Target, a 2-oxoacid dehydrogenase acyltransferase catalytic domain-containing protein from Eubacteriales: MEIKVKGMRKIISQRMSESWHTSPRVVFTLSVDMTKVQAYLERVNEGVNDKLQKVTLNHVLMKVCAEAMKEYEYVNGSIDDENIILHETINIGLAVAVENGLIVPNVKDIGSKDIKTIAAECNNVVARARENKITMDDITGGTFTISNLGMMGIESFSPIINQPEAAILGVNKITPTPVVIGGEIAVRPMMNLNLVADHRIMDGAYAAGYLRRVKDLLETTE

Starting design, a 66-residue minibinder: DDEEEEEEELIKLGFEVQKEVAEEFKDDLLMLTLRFFRAKDGSLKFRIALLNKNGNIYVADFKLEQ

Folding the sequences together gives this model.
Amino acid sequence: MEIKVKGMRKIISQRMSESWHTSPRVVFTLSVDMTKVQAYLERVNEGVNDKLQKVTLNHVLMKVCAEAMKEYEYVNGSIDDENIILHETINIGLAVAVENGLIVPNVKDIGSKDIKTIAAECNNVVARARENKITMDDITGGTFTISNLGMMGIESFSPIINQPEAAILGVNKITPTPVVIGGEIAVRPMMNLNLVADHRIMDGAYAAGYLRRVKDLLETTE
Amino acid sequence: DDEEEEEEELIKLGFEVQKEVAEEFKDDLLMLTLRFFRAKDGSLKFRIALLNKNGNIYVADFKLEQ
């Protein structure tokens, strides 16, 4: 008798779909010169002693992604069985590592908030997520997601879209990199961004345009 | 209040299922995401999305038992 398994893995596997979901997706990667963002983060955090008030790269990305959506509103959309939904508010989720995986709390209405408000709210909800003190409101209603693996040294990855959201941004390690500027070699802090977008909602040129706008905003941060 | 109790119970169940999935898949697991949402019929559910080392994606939706 070789039937060994009626364990939890078999039951869980049977309840989880085995089918590879092959939703049409577009995937783009751009490298971003983070010089100005790093300088901005130093300035905005000068004199900040409270960890919950500290502005991080993720908060800058939230603000920038939301600003770019003003020109690329379908990025903030969702798709259900039959309809594309364009959301009036921008609620950006940040993937957070917890004991057994990831959860994605979100910060509501990013487009109406300044960077310090975004940081305070994001730091608060992330802390509560790690302490198992989240509410249902914290983890529902997201319209776009940022997944940052830079602290793990990842240089590029294709994150999984959090359906029904239209897209997800992967954030990677900042690495000192020789680049050419004005015909001369310089070392710049370079970071790859990966955008995965649902091709049912936007075409490749649209998604690429959005990611290019995010890059431009980051490289001109003041 | 009854809605808050159901929400808290669903959140707890979601983390328990995430834990069970993580233990069951162990070394074959690359990414495991827990997401909560309200379905079209108004019910609250959660979704487990799993990426394994072969690049396969498994998705399952769960709700409170009645």

The binder's first strand pairs with the target's backbone at L102, while its helix lies against target N100, G101, I103 and the greasy side chains of I134, M136 and I139. Its other strands meet target M16, W20 and I160. All structures and binding effects here come from computation, with nothing measured.

Binder Q18, on the helix, rests against target N100 and G101 and hydrogen-bonds to the backbone of L102. What does Q18M do? Predicted affinity rises, and this variant becomes the current lead. Methionine keeps the packing but gives up the hydrogen bond, which suggests that nonpolar contact is worth more here.

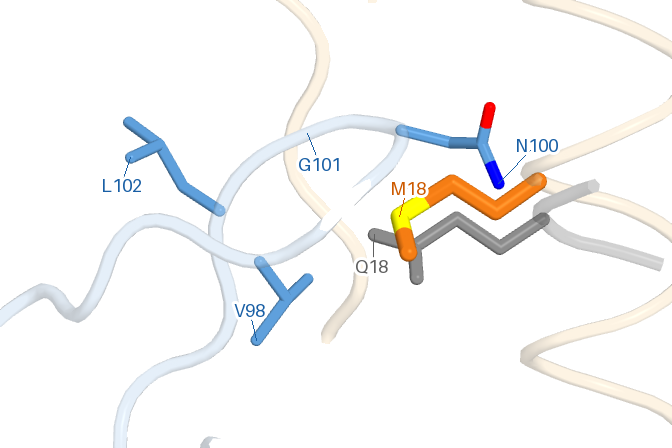
Q18M near target N100, G101 and L102, with the old side chain gray, the new one orange and target residues blue. Here and below, any dashes link polar atoms that lie close in one sampled model; the text goes by what most predictions agree on, which may be fewer bonds.

Binder E20 forms a salt bridge with target R9, and R47, on the second strand, grazes target Q163. How does E20H+R47Q fare? It ranks about level, so the lead stands. H20 lies against target M8, R9 and I12, and Q47 brushes I161 through Q163. New packing may offset the lost salt bridge.

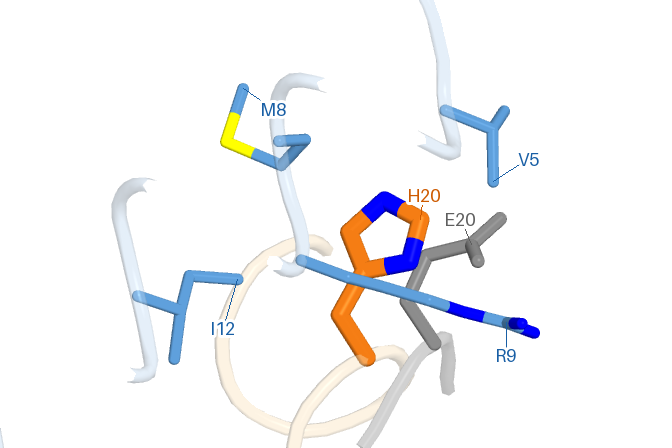
E20H beside target M8, R9 and I12.

What if binder R47, with its light touch on target Q163, is changed alone by R47F? Predicted affinity falls, and the mutation is dropped. The ring does pack against Q163, but a polar neighbor may be better served by arginine or glutamine.

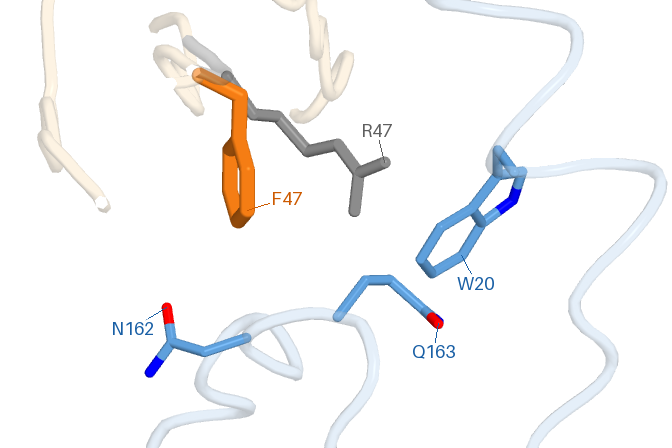
R47F with target W20, N162 and Q163.

On the binder's first strand, R35 hydrogen-bonds to the backbone of target N162 and forms a salt bridge with E165. What follows from R35H? Predicted affinity is higher, and H35 joins the lead. Histidine retains only packing against N162, but the binder shifts and its R47 now hydrogen-bonds to the backbone of target Q163. The shorter side chain may allow a better overall fit.

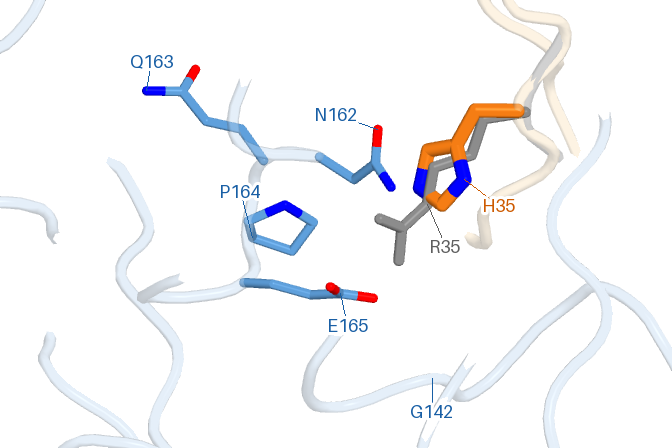
R35H beside target N162, Q163 and E165.

Binder T33 sits against target L102, while V59, on the third strand, skims target R15, M16 and S19. Where does T33V+V59A rank? Far better, and both mutations are carried forward. V33 still meets L102, and A59 makes a backbone hydrogen bond to target S19. The binder shifts again, bringing its E24, F25 and M31 onto target S13, M16 and I160, respectively. Valine plausibly suits a leucine neighbor, and alanine may let the strand approach more closely, but their contributions cannot be separated.

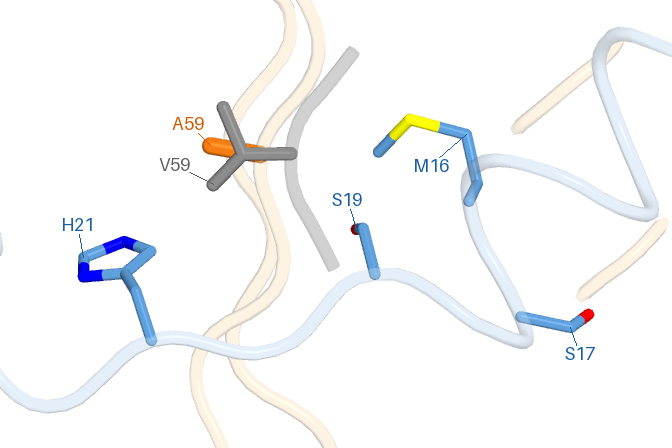
V59A near target M16, S17 and S19.

Binder A49, on the second strand, only just reaches target I160. Does A49S matter? Predicted affinity is essentially unchanged, and the lead stays. Serine packs against I160, apparently too small a change to count.

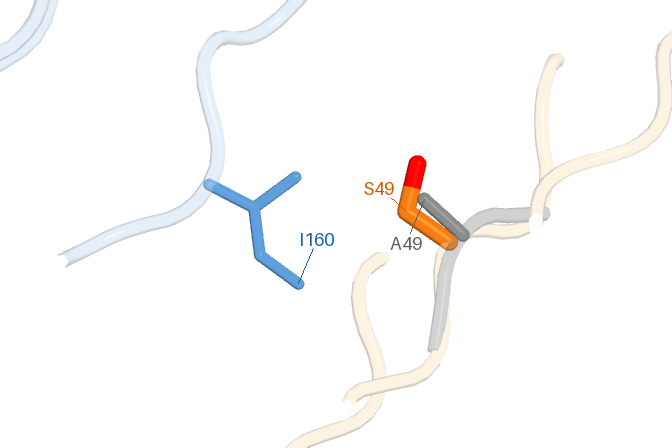
A49S next to target I160.

Binder E9 has no lasting partner on the target, whereas L44, on the second strand, touches target M136. What comes of E9A+L44N? The pair ranks much the same and is not kept. A9 grazes target I3, and N44 still meets M136, so leucine seems dispensable there.

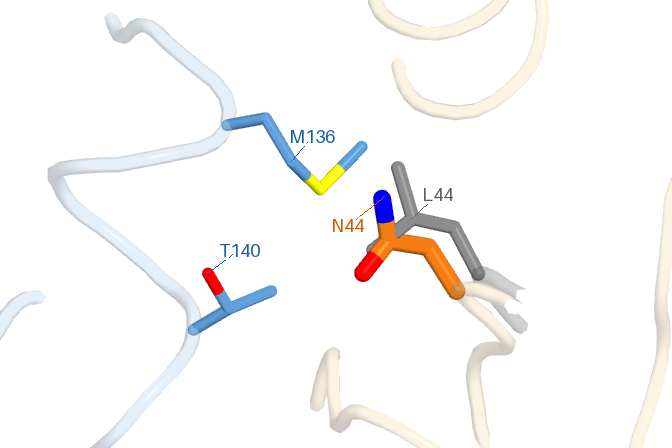
L44N with target M136 and T140.

Binder L34 pairs its backbone with target L102 and sets its side chain against I103, while binder I48 contacts target M16. What is the effect of L34K+I48D? The variant ranks far worse and is discarded. No reliable bound arrangement emerges. Burying charges against nonpolar residues is probably costly, though either mutation could be responsible.

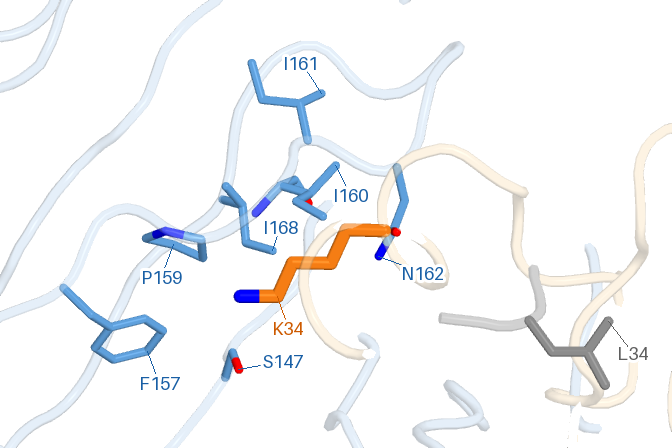
L34K laid onto the earlier design's pose, with target F157, I160 and N162.

Q66, the binder's C-terminal residue, makes no steady contact with the target. What does Q66N change? Predicted affinity holds level, and the lead is retained. Asparagine finds no partner either. A salt bridge from binder K40 to target D81 disappears, hinting that it contributes little.

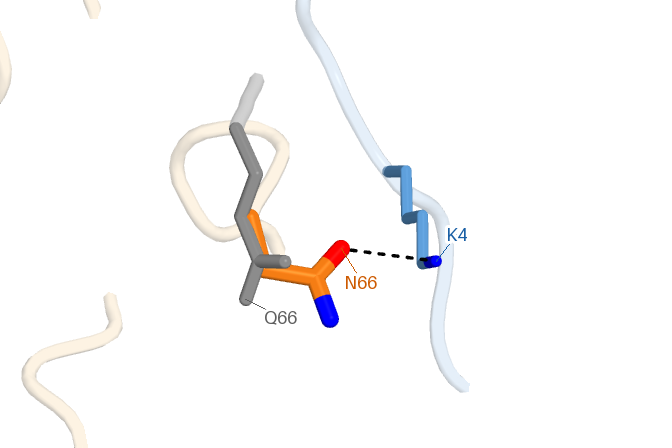
Q66N with target K4.

In the current lead, binder E20 leans on target R9, and F36, on the first strand, covers target M136 and I139. How does E20M+F36I compare? Predicted affinity is far lower, so both are rejected. M20 meets target M8, and I36 keeps the ring's partners, but binder L10 and F15 lose target M136 and I134, and the A59 hydrogen bond goes. Since an earlier pair changing position 20 was tolerated, suspicion falls on isoleucine filling the ring's space poorly, though this is unproven.

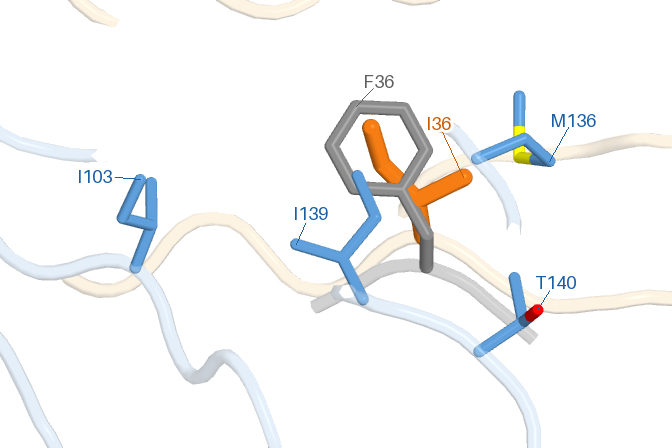
F36I among target I103, M136 and I139.

Binder L34 adjoins target L102 and I103, and K40, in a loop, has its salt bridge to target D81. What happens with L34R+K40A? Predicted affinity falls sharply, and the lead is unchanged. The complex cannot be modelled with confidence. Because the K40 bridge was lost harmlessly before, charge at position 34 is the likelier cause, consistent with the lysine variant.

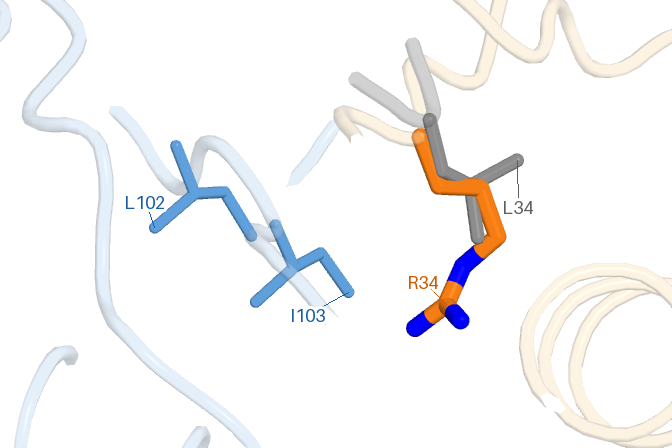
L34R beside target L102 and I103.

Binder M31, on the first strand, touches target L102, F157 and I160, while K63 has no regular contact. What about M31Q+K63S? The ranking hardly moves, and neither is adopted. Q31 loses F157 but keeps the other two and hydrogen-bonds to the I160 backbone, perhaps an even trade. S63 remains unengaged.

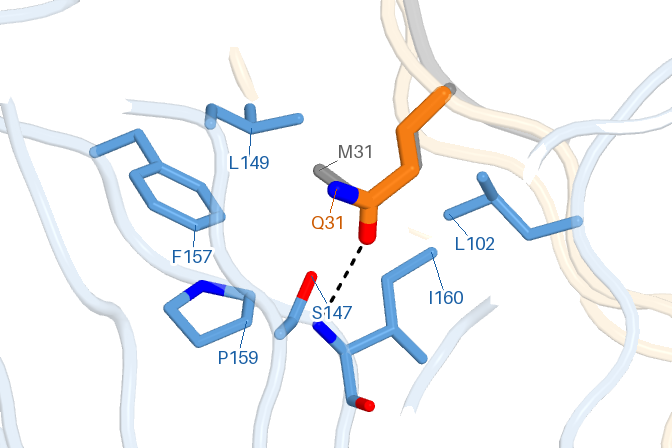
M31Q near target L102, F157 and I160.

Binder E20 contacts target R9, and D61, on the third strand, holds nothing steadily. Does E20K+D61E alter the ranking? It stays about the same, as does the lead. Neither new residue settles on the target, and binder E23 loses its salt bridge to R9. Charge pairing at this end of the helix appears to matter little.

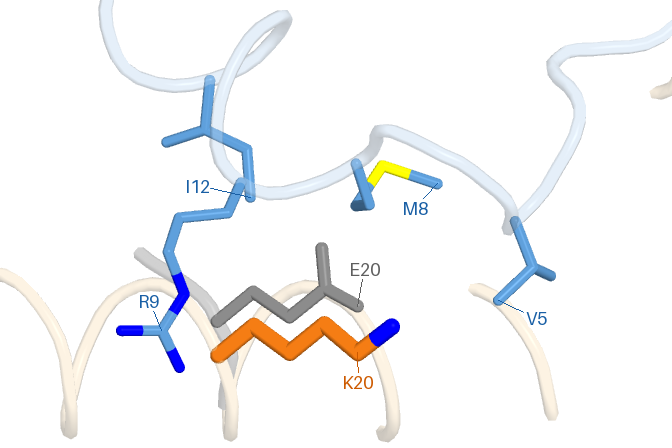
E20K with target M8, R9 and I12.

Binder I11, on the helix, nestles against target I134, T135, M136 and I139, sharing the last two with binder F36. How does I11Y+F36Y turn out? The pair is computed to be unfavorable and is set aside. Y11 hydrogen-bonds to the I134 backbone and Y36 keeps its partners, but binder E7 and L10 lose target M136, and F15 loses I134. The added bulk may push the helix away, although neither tyrosine is tested alone.

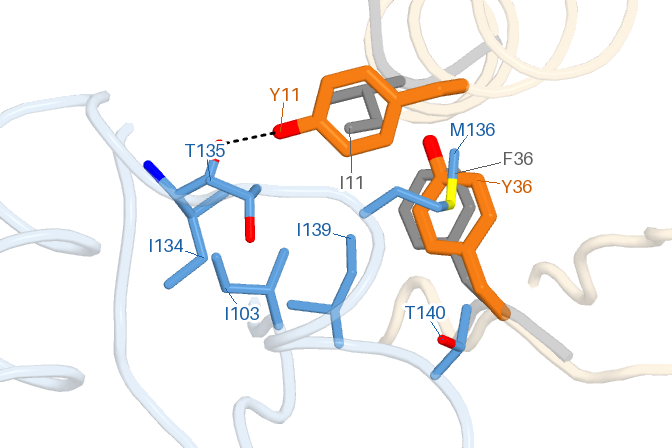
I11Y+F36Y against target I134, M136 and I139.

Binder E8, on the helix, has no stable target contact. What does reversing its charge with E8K do? Predicted affinity is about equal, so E8 stays. Lysine is just as unengaged, which probably explains the indifference.

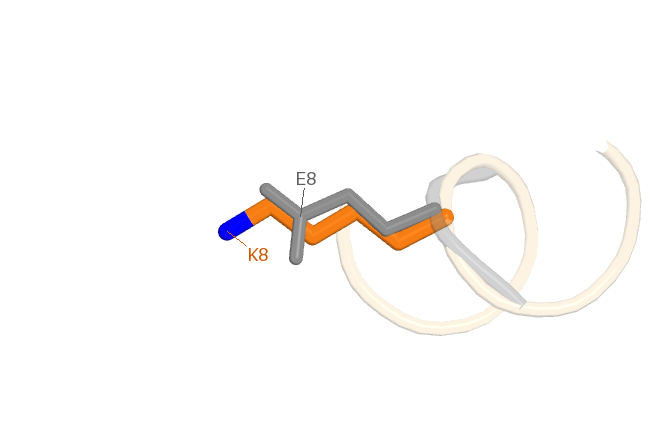
E8K, with no target residue close enough to be drawn.

Binder F15 lies against target I103 and I134, and M18 against target N100 and G101. What results from F15L+M18N? Predicted affinity is much lower, and the lead stands. No trustworthy complex is predicted. Shortening both side chains may deprive the helix of its support, but the blame cannot be divided.

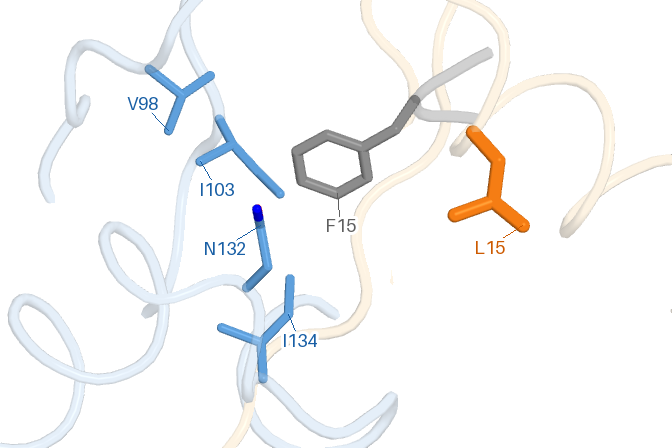
F15L laid onto the earlier design's pose, with target V98, I103 and I134.

The best design is the one from round five, carrying Q18M+T33V+R35H+V59A. It ranks far better than the start and has a confidently predicted interface: DDEEEEEEELIKLGFEVMKEVAEEFKDDLLMLVLHFFRAKDGSLKFRIALLNKNGNIYAADFKLEQ

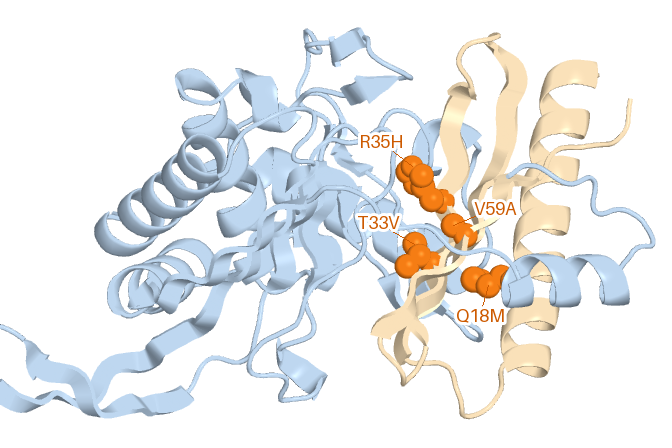
The final complex, with the target pale blue, the binder pale orange and side chains that differ from the start as orange spheres.

The predictions favor a binder that pairs its backbone with target L102 through positions 32 and 34 and surrounds that pairing with well-fitted nonpolar side chains. On the binder, that means leucine at 34 and phenylalanine at 15 against target I103, and isoleucine at 11 with phenylalanine at 36 over target M136 and I139. Isoleucine at 48 covers target M16. These preferences are inferred from paired mutations.

Single mutations support methionine at binder position 18, histidine at 35, and arginine over phenylalanine at 47. Valine at 33 and alanine at 59 are favored together, with the latter's backbone bonded to target S19. Binder positions 8, 9, 44, 49, 61, 63 and 66 tolerate the changes tried, as does 31 with glutamine, and salt bridges seem to count for little. The changes to avoid are charges at 34 or 48, replacements for the ring at 36, extra bulk at 11, and shorter side chains at 15 and 18 together.